Designing a nanobody against a RelE/ParE family toxin

The target is a RelE/ParE family toxin from a type II toxin-antitoxin system in Bacillaceae. The site considered here combines strand and loop residues near its N-terminus with the adjoining helices, and it includes both acidic and hydrophobic side chains.

Target sequence: MHYASEDHSRILLSEEFCVSPQKDKRLGRDEDLLERIASSLDSLDDFGTDKNYYPAGNLEPKGDGWWCLRIRHKNNYWRILFRKVDLKNYGIINIFLKKENKISKRDWDTAKRIAKREGWL

Starting nanobody (VHH): EVQLVESGGGTVQPGGSLRLSCEVSGTKSSLYILGWDRQAPGKQRELVATITGRGRIKYADSVKGRFAISRDKDKNTVYLEMNNLKPEDTAVYYCDVRPSNPLLGEGDISWGQGTQVTVSS

Computed backbone of the complex, before any changes:
């Protein structure tokens, strides 16, 4: 199941992304972080994957059609995984706090399961 | 806690104008859709106008061309300019706020106490 955003017409949201504020208080209790997330989705909605519109490192291809948005907040890096789902639309898979420089196998397996469920592969 | 305070209602003759104001506190308005609803005696509450965090505007058909919604992000305030008022515009007008997407909370709507607008000769 996925959701449309009224303010981001090109963006589809997975259920896992939408419930993440309820499941992680570092996210759900931090309105400034939620605002930074919304601003990153604004950029994706407006500019897609054109790196010229992003600060260095904030938009990163991960191969095989996967993309990552980076959000720096209070010396932490949050990551949003997404995919192009058609010519103009993007599917947001999930969000997580990056404690290491690469995405773990568990996080990849979860992301792939979500993308398969939504038909975004 | 989100708090909403409406002002600017009153009594005017047909063809007159009023400007409603709503001060919003307790949240960052950029994450929310702000709007105005109205309810006439004995009738269902109806949507009048909305404005998103990105400035996307929608109006009810009955007020298009006569009413204008706007916001001041610095003051966290939403306005409704009502022109060419008609007797059928008589109602209690409510300011409301709701999340712009499911990330911030599903279906949570906050309202003010309302301000009376009366259009009569």
């Amino acid at each position: 199941m996925h959701y449309a955003s009224e303010d981001h017409s090109r963006i589809l949201l997975s259920e896992e992304f939408c419930v993440s504020p309820q499941k992680d208080k570092r996210l759900g209790r931090d309105e400034d972080l939620l605002e930074r997330i919304a601003s990153s989705l604004d950029s994706l909605d407006d500019f897609g994957t054109d790196k010229n519109y992003y600060p260095a490192g904030n938009l990163e291809p991960k191969g095989d059609g996967w993309w990552c948005l980076r959000i720096r907040h209070k010396n932490n890096y949050w990551r949003i995984l997404f995919r192009k789902v058609d010519l103009k639309n993007y599917g947001i898979i999930n969000i997580f706090l990056k404690k290491e420089n690469k995405i773990s196998k568990r996080d990849w397996d979860t992301a792939k399961r979500i993308a398969k469920r939504e038909g975004w592969l | 806690e989100v708090q909403l305070v409406e002002s600017g209602g009153g009594t005017v003759q047909p063809g007159g104008s009023l400007r409603l104001s709503c001060e919003v506190s307790g949240t960052k308005s950029s994450l929310y859709i702000l709007g105005w609803d109205r309810q006439a005696p004995g009738k269902q509450r109806e949507l009048v106008a909305t404005i998103t965090g990105r400035g996307r505007i929608k109006y009810a058909d009955s007020v298009k061309g006569r009413f204008a919604i706007s916001r001041d992000k610095d003051k966290n305030t939403v306005y409704l300019e009502m022109n060419n008022l008609k007797p059928e515009d008589t109602a209690v007008y409510y300011c409301d706020v709701r999340p712009s997407n499911p990330l911030l909370g599903e279906g949570d709507i906050s309202w003010g106490q309302g301000t009376q607008v009366t259009v009569s000769s």

Every complex described here is a computed model, so the binding outcomes are predictions, not measurements. Residues are numbered sequentially along each chain, not by an antibody scheme. Each variant is compared with the parent, meaning the best design so far. The starting nanobody has no reliably modelled position on the toxin, so its residues have no assignable contacts.

1. The first variant puts lysine in place of Leu103 in the binder's CDR3. This is predicted to be harmful, and the parent stays. The variant has no dependable pose either, so contacts cannot explain the result.

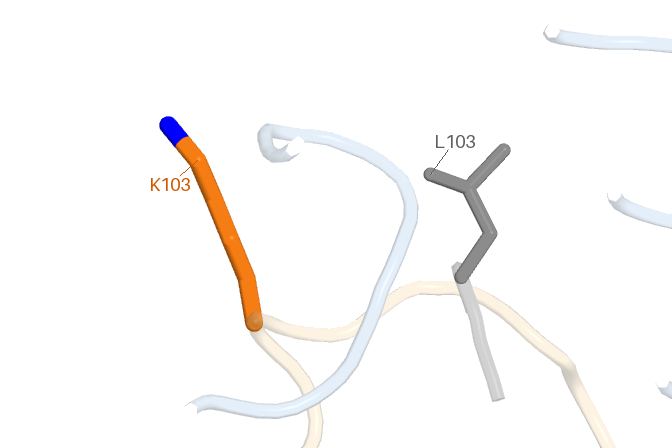
Lysine (orange) in place of Leu103 (gray), with the parent overlaid on the new pose; target residues, blue in these close-ups, are too distant to appear here. Only one of the repeated predictions is pictured each time, with dashes for its possible hydrogen bonds; the description keeps to bonds found in a majority of the models.

2. One position along CDR3, glutamate goes in place of Leu104. The prediction is that this is harmful. Docking remains uncertain, so a cost for trading hydrophobic surface for negative charge is only a guess.

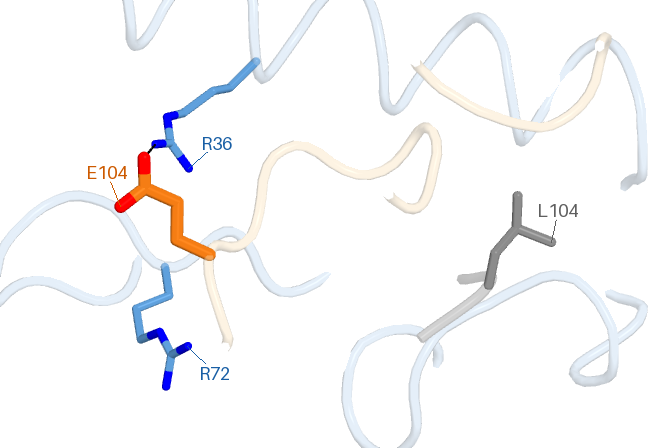
Glutamate in place of Leu104, parent overlaid, with target Arg36 and Arg72.

3. In CDR2, phenylalanine in place of Arg54 exchanges a positive charge for an aromatic ring. It is predicted to be harmful, so arginine stays. The charge may suit an acidic surface, but this model is too uncertain to show it.

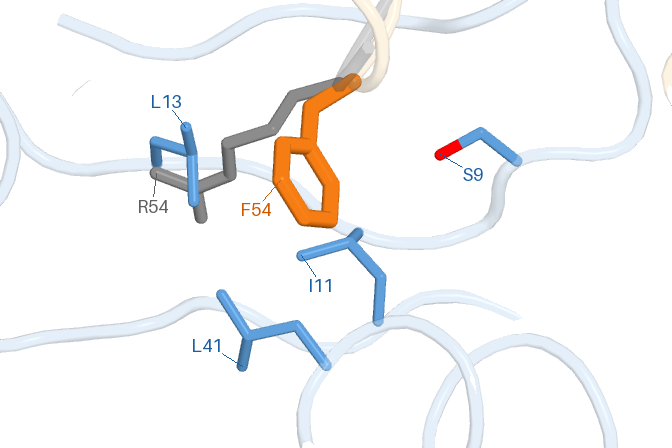
Phenylalanine in place of Arg54, parent overlaid, with target Ser9, Ile11, Leu13 and Leu41.

4. Also in CDR2, lysine in place of Thr52 makes a short polar side chain long and charged. The predicted effect is harmful. No trustworthy binding arrangement emerges to tell whether size, charge or the lost hydroxyl matters.

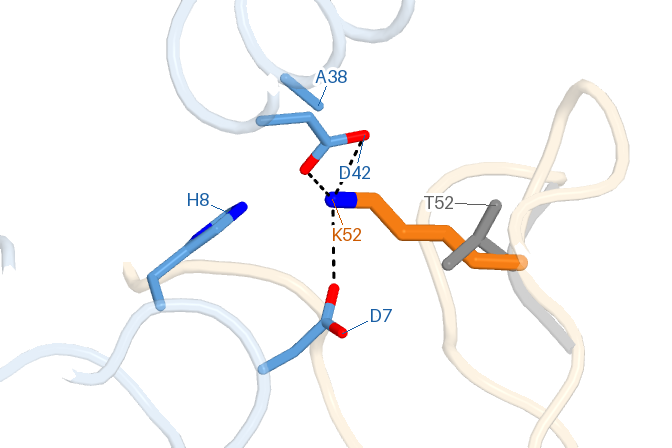
Lysine in place of Thr52, parent overlaid, with target Asp7, His8, Ala38 and Asp42.

5. Serine in place of Leu103 brings a small polar residue into CDR3. This mutation is predicted to be harmful. The binder's placement is still unresolved, and so is the cause.

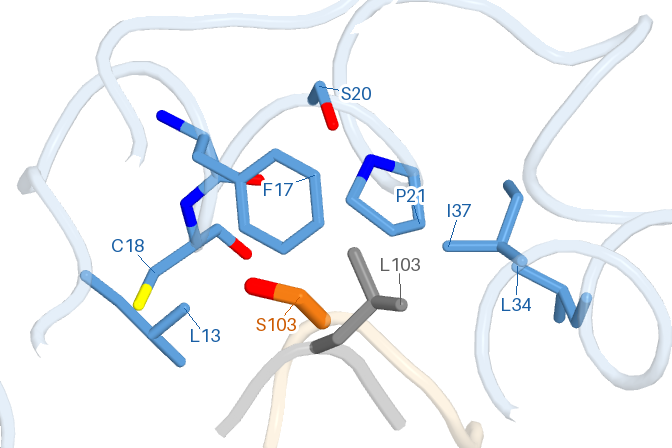
Serine in place of Leu103, with target residues including Phe17, Cys18 and Leu34.

6. Proline in place of Leu103 restricts the backbone at the same position. It is predicted to be harmless, about level with the parent, and is not carried forward. The proline rests against target Pro55, and its backbone hydrogen-bonds to target Arg72. Both lie outside the site described above, and these contacts bring no evident advantage.

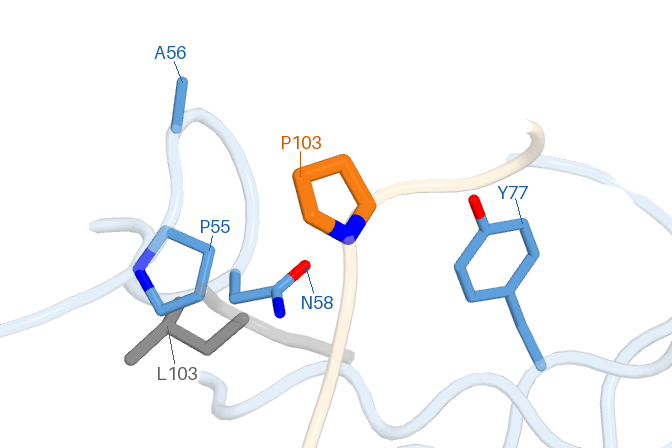
Proline in place of Leu103, parent overlaid, with target Pro55, Ala56, Asn58 and Tyr77.

7. In CDR1, threonine goes in place of Leu31. The shorter, more polar residue is predicted to be harmful. Leucine's hydrophobic bulk may be useful, though there is no settled pose to confirm that.

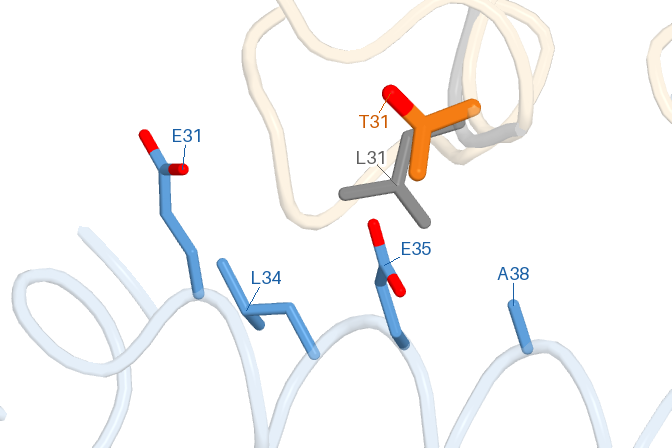
Threonine in place of Leu31, with target Glu31, Leu34, Glu35 and Ala38.

8. Lysine in place of Tyr32 swaps a CDR1 ring for a flexible, charged chain. The prediction comes out harmful. With the complex still poorly defined, no particular contact can be blamed.

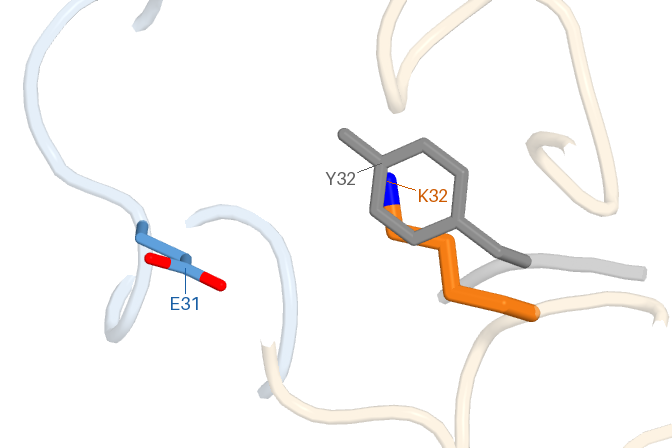
Lysine in place of Tyr32, with target Glu31.

9. This variant has threonine, a small branched residue, in place of Leu103. It is predicted to be harmful, as serine was. The model offers no credible interface from which to read a reason.

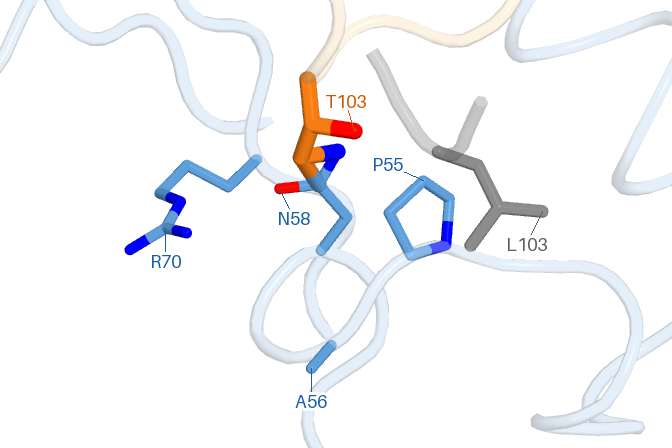
Threonine in place of Leu103, parent overlaid, with target Pro55, Ala56, Asn58 and Arg70.

10. Serine in place of Leu31 removes most of that CDR1 side chain. This is predicted to be harmful, leaving the starting sequence as the parent. The pose is again uncertain, but the result agrees with threonine in suggesting that small polar residues substitute poorly here.

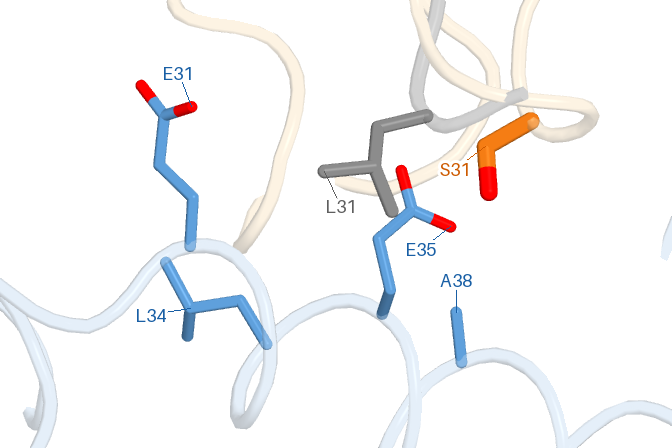
Serine in place of Leu31, with target Glu31, Leu34, Glu35 and Ala38.

11. Phenylalanine in place of Leu104 gives CDR3 a larger, aromatic side chain. The mutation is predicted to be helpful, and this variant becomes the parent. The binder now has a defined pose, with the ring against target Leu34 and Ala38. These sit about one helical turn apart and probably offer a nonpolar surface that suits a broad ring, which would also fit glutamate's poor showing.

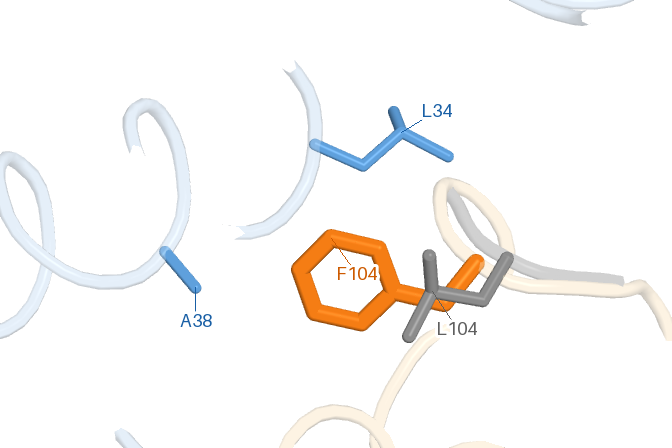
Phenylalanine in place of Leu104, with target Leu34 and Ala38.

12. Three mutations come together: alanine in place of Gly53 in CDR2, and arginine in place of Ser100 and serine in place of Glu106 in CDR3. In the parent, the Gly53 backbone hydrogen-bonds to target Asp7, Ser100 pairs backbone to backbone with target Glu6, and Glu106 has no consistent partner. The set is predicted to be helpful, and all three are kept. Ala53 preserves the bond to Asp7, while Ser106 only grazes target Gln22. Arg100 lies against target Asp7, forms salt bridges with it and target Asp42, and hydrogen-bonds to target His8 and, through its backbone, target Ser5. Binder Leu103 gains contact with target Ile37, and binder Asn101 lets go of Ser5. Better charge matching is a plausible reason, but no single mutation can be given the credit.

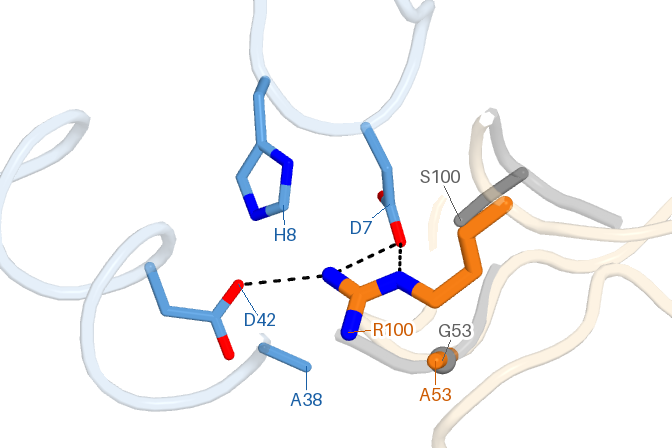
Arginine in place of Ser100 and alanine in place of Gly53, with target Asp7, His8, Ala38 and Asp42.

13. Valine goes in place of Thr52, which both touches and hydrogen-bonds to target Asp7. The swap is predicted to be harmful and is dropped. Valine still touches Asp7 but cannot make the hydrogen bond. Binder Ala53 and Arg54 also lose their backbone bonds to that aspartate, and Arg54 no longer packs against it. Since valine and threonine are similar in shape, the hydroxyl probably helps organize CDR2 around the carboxylate.

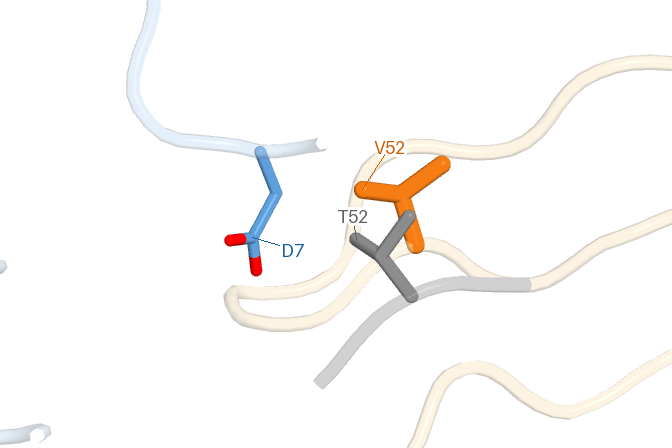
Valine in place of Thr52, with target Asp7.

14. Histidine goes in place of Leu31, which in this parent leans on target Leu34 and Glu35. This is predicted to be very harmful. Histidine instead contacts target Glu31 and hydrogen-bonds to Glu35, while binder Lys28 loses its packing on target Glu31 and binder Arg100 its bond to target His8. A new polar bond apparently does not repay the lost hydrophobic contact, in keeping with the threonine and serine results.

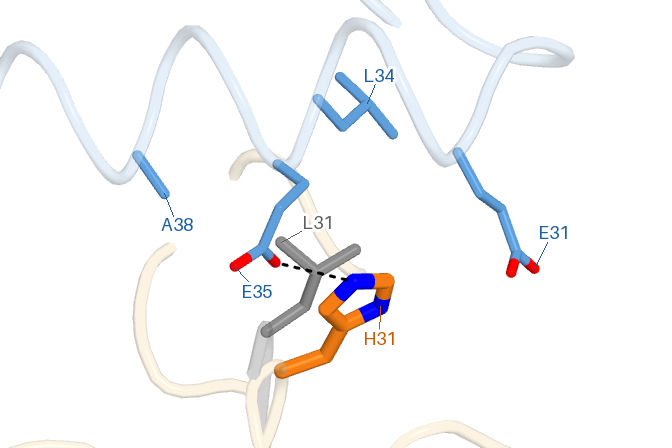
Histidine in place of Leu31, with target Glu31, Leu34, Glu35 and Ala38.

15. Phenylalanine goes in place of Asn101, a CDR3 residue that touches target Leu13. Predicted to be helpful, this variant takes over as the parent. The ring keeps that contact and also reaches target His8, Ala38 and Leu41, likely filling a largely nonpolar space between strand and helix. Nearby, binder Leu31 picks up target Glu31, binder Arg56 meets target Asp7, and binder Leu103 trades target Phe17 for Val19. The gain comes despite lost hydrogen bonds from binder Arg54 to the target Asp7 backbone and from binder Arg100 to target His8.

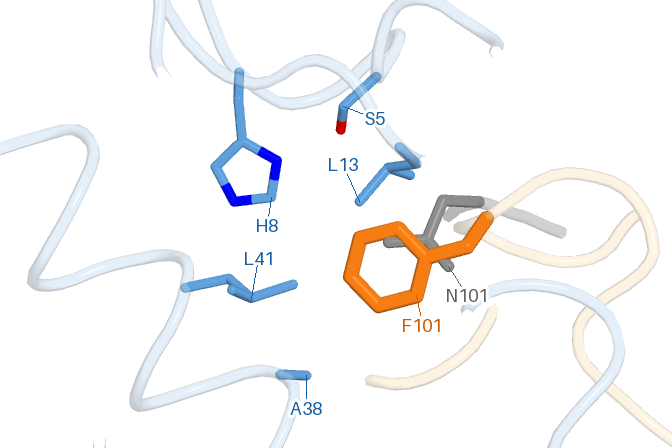
Phenylalanine in place of Asn101, with target Ser5, His8, Leu13, Ala38 and Leu41.

16. Lysine goes in place of Leu103, which now sits against target Tyr3, Cys18 and Val19 and makes a backbone hydrogen bond to target Gln22. On this parent the mutation is predicted to be helpful, and it is kept. Lysine retains the Val19 and Gln22 contacts and adds a hydrogen bond to Tyr3 and a salt bridge with target Glu15. The same mutation was unfavorable in the first variant. Presumably the intervening changes position CDR3 so that lysine's carbon chain can pack while its charged tip finds partners.

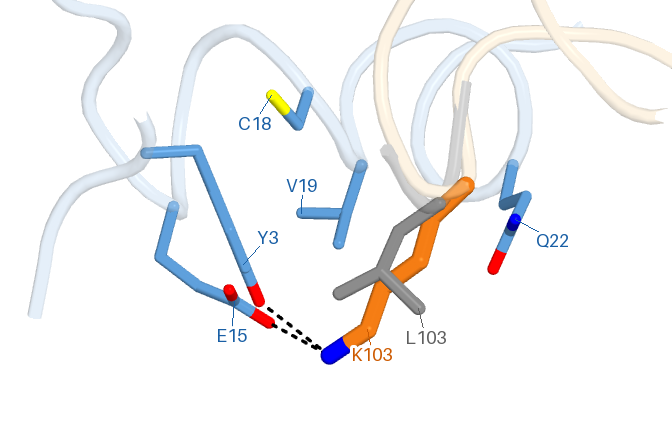
Lysine in place of Leu103, with target Tyr3, Glu15, Cys18, Val19 and Gln22.

17. This variant combines lysine in place of Ala53, asparagine in place of Arg100 and methionine in place of Pro102. In the parent, the Ala53 backbone bonds to target Asp7, Arg100 bridges target Asp7 and Asp42, and Pro102 rests on target Tyr3. The combination is predicted to be strongly harmful, and none of it is kept. Lys53 forms a salt bridge with Asp42, Asn100 hydrogen-bonds to Asp7, and Met102 lies against target Phe17 and Pro21. Binder Arg54 regains its bond to the Asp7 backbone, but binder Arg56 loses its hold on target His8, and binder Ser30 stops packing on target Glu35. Losing arginine's salt bridges or proline's stiffness could be responsible, as could crowding at position 53, but the effects cannot be separated.

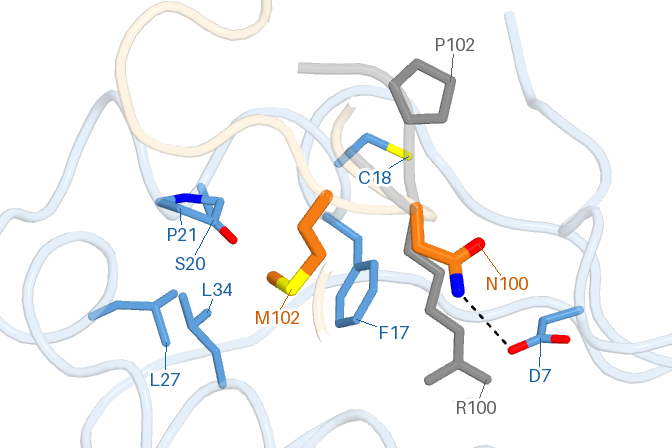
Methionine in place of Pro102 and asparagine in place of Arg100, parent overlaid, with target residues including Asp7, Phe17 and Pro21.

18. Isoleucine goes in place of Phe101, whose ring contacts target His8, Leu13, Ala38 and Leu41. The predicted effect is harmful, so phenylalanine stays. Isoleucine keeps Ala38 and Leu41 but misses His8 and Leu13, and binder Arg54 and Arg56 also lose contact with His8. Gains elsewhere, including a backbone bond from binder Arg100 to target Ser5, do not compensate. Hydrophobicity alone seems insufficient without the ring's reach.

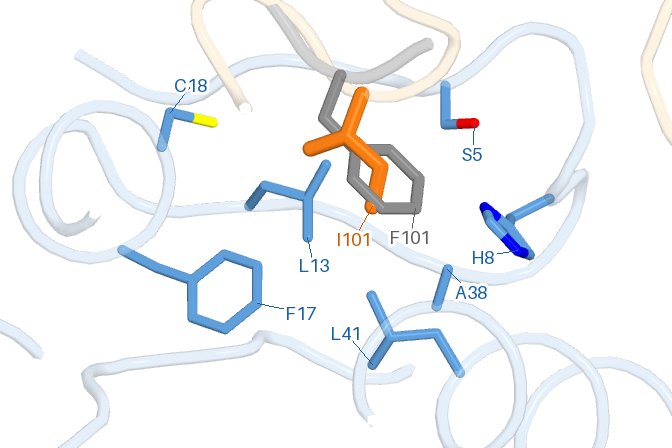
Isoleucine in place of Phe101, with target residues including His8, Leu13, Ala38 and Leu41.

The best design overall is variant 16, which carries Ala53, Arg100, Phe101, Lys103, Phe104 and Ser106. It is predicted to be a far better binder than the start, with a confidently modelled interface.

Final sequence: EVQLVESGGGTVQPGGSLRLSCEVSGTKSSLYILGWDRQAPGKQRELVATITARGRIKYADSVKGRFAISRDKDKNTVYLEMNNLKPEDTAVYYCDVRPRFPKFGSGDISWGQGTQVTVSS

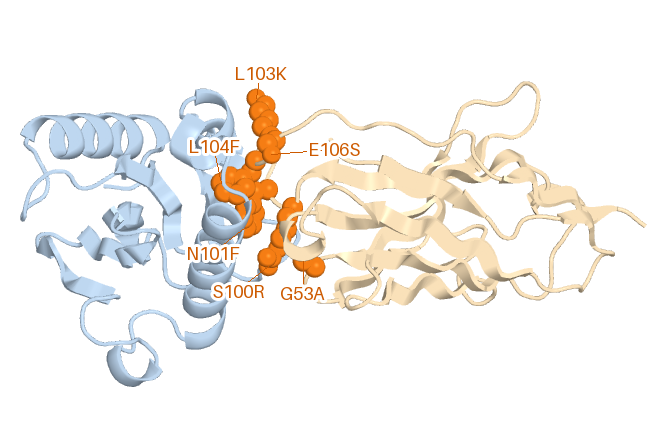
The whole final complex, with the target pale blue, the binder pale orange and the side chains that differ from the start as orange spheres.

For this target, the predictions favor a hydrophobic center bordered by positive charge. Binder positions 101 and 104 do best with aromatic rings: Phe101 spans target His8, Leu13, Ala38 and Leu41, while Phe104 ends up against target Phe17, Cys18, Pro21 and Leu34. Leucine is preferred at binder position 31, also beside target Leu34, and threonine at 52, where its hydroxyl engages target Asp7.

Around that center, binder Arg100 pairs with target Asp7 and Asp42, and binder Arg54 with target Asp42, Asp45 and Asp46. Binder Lys103 reaches target Glu15, though lysine is favored there only once the surrounding interface is established. Further modelled salt bridges, untested by mutation, join binder Lys28 to target Asp32 and Glu35, and binder Lys58 and Arg98 to target Glu6. On the binder, the predictions argue against polar residues at 31, losing the hydroxyl at 52, a smaller side chain at 101, an acid at 104, and replacing Ala53, Arg100 and Pro102 together with lysine, asparagine and methionine.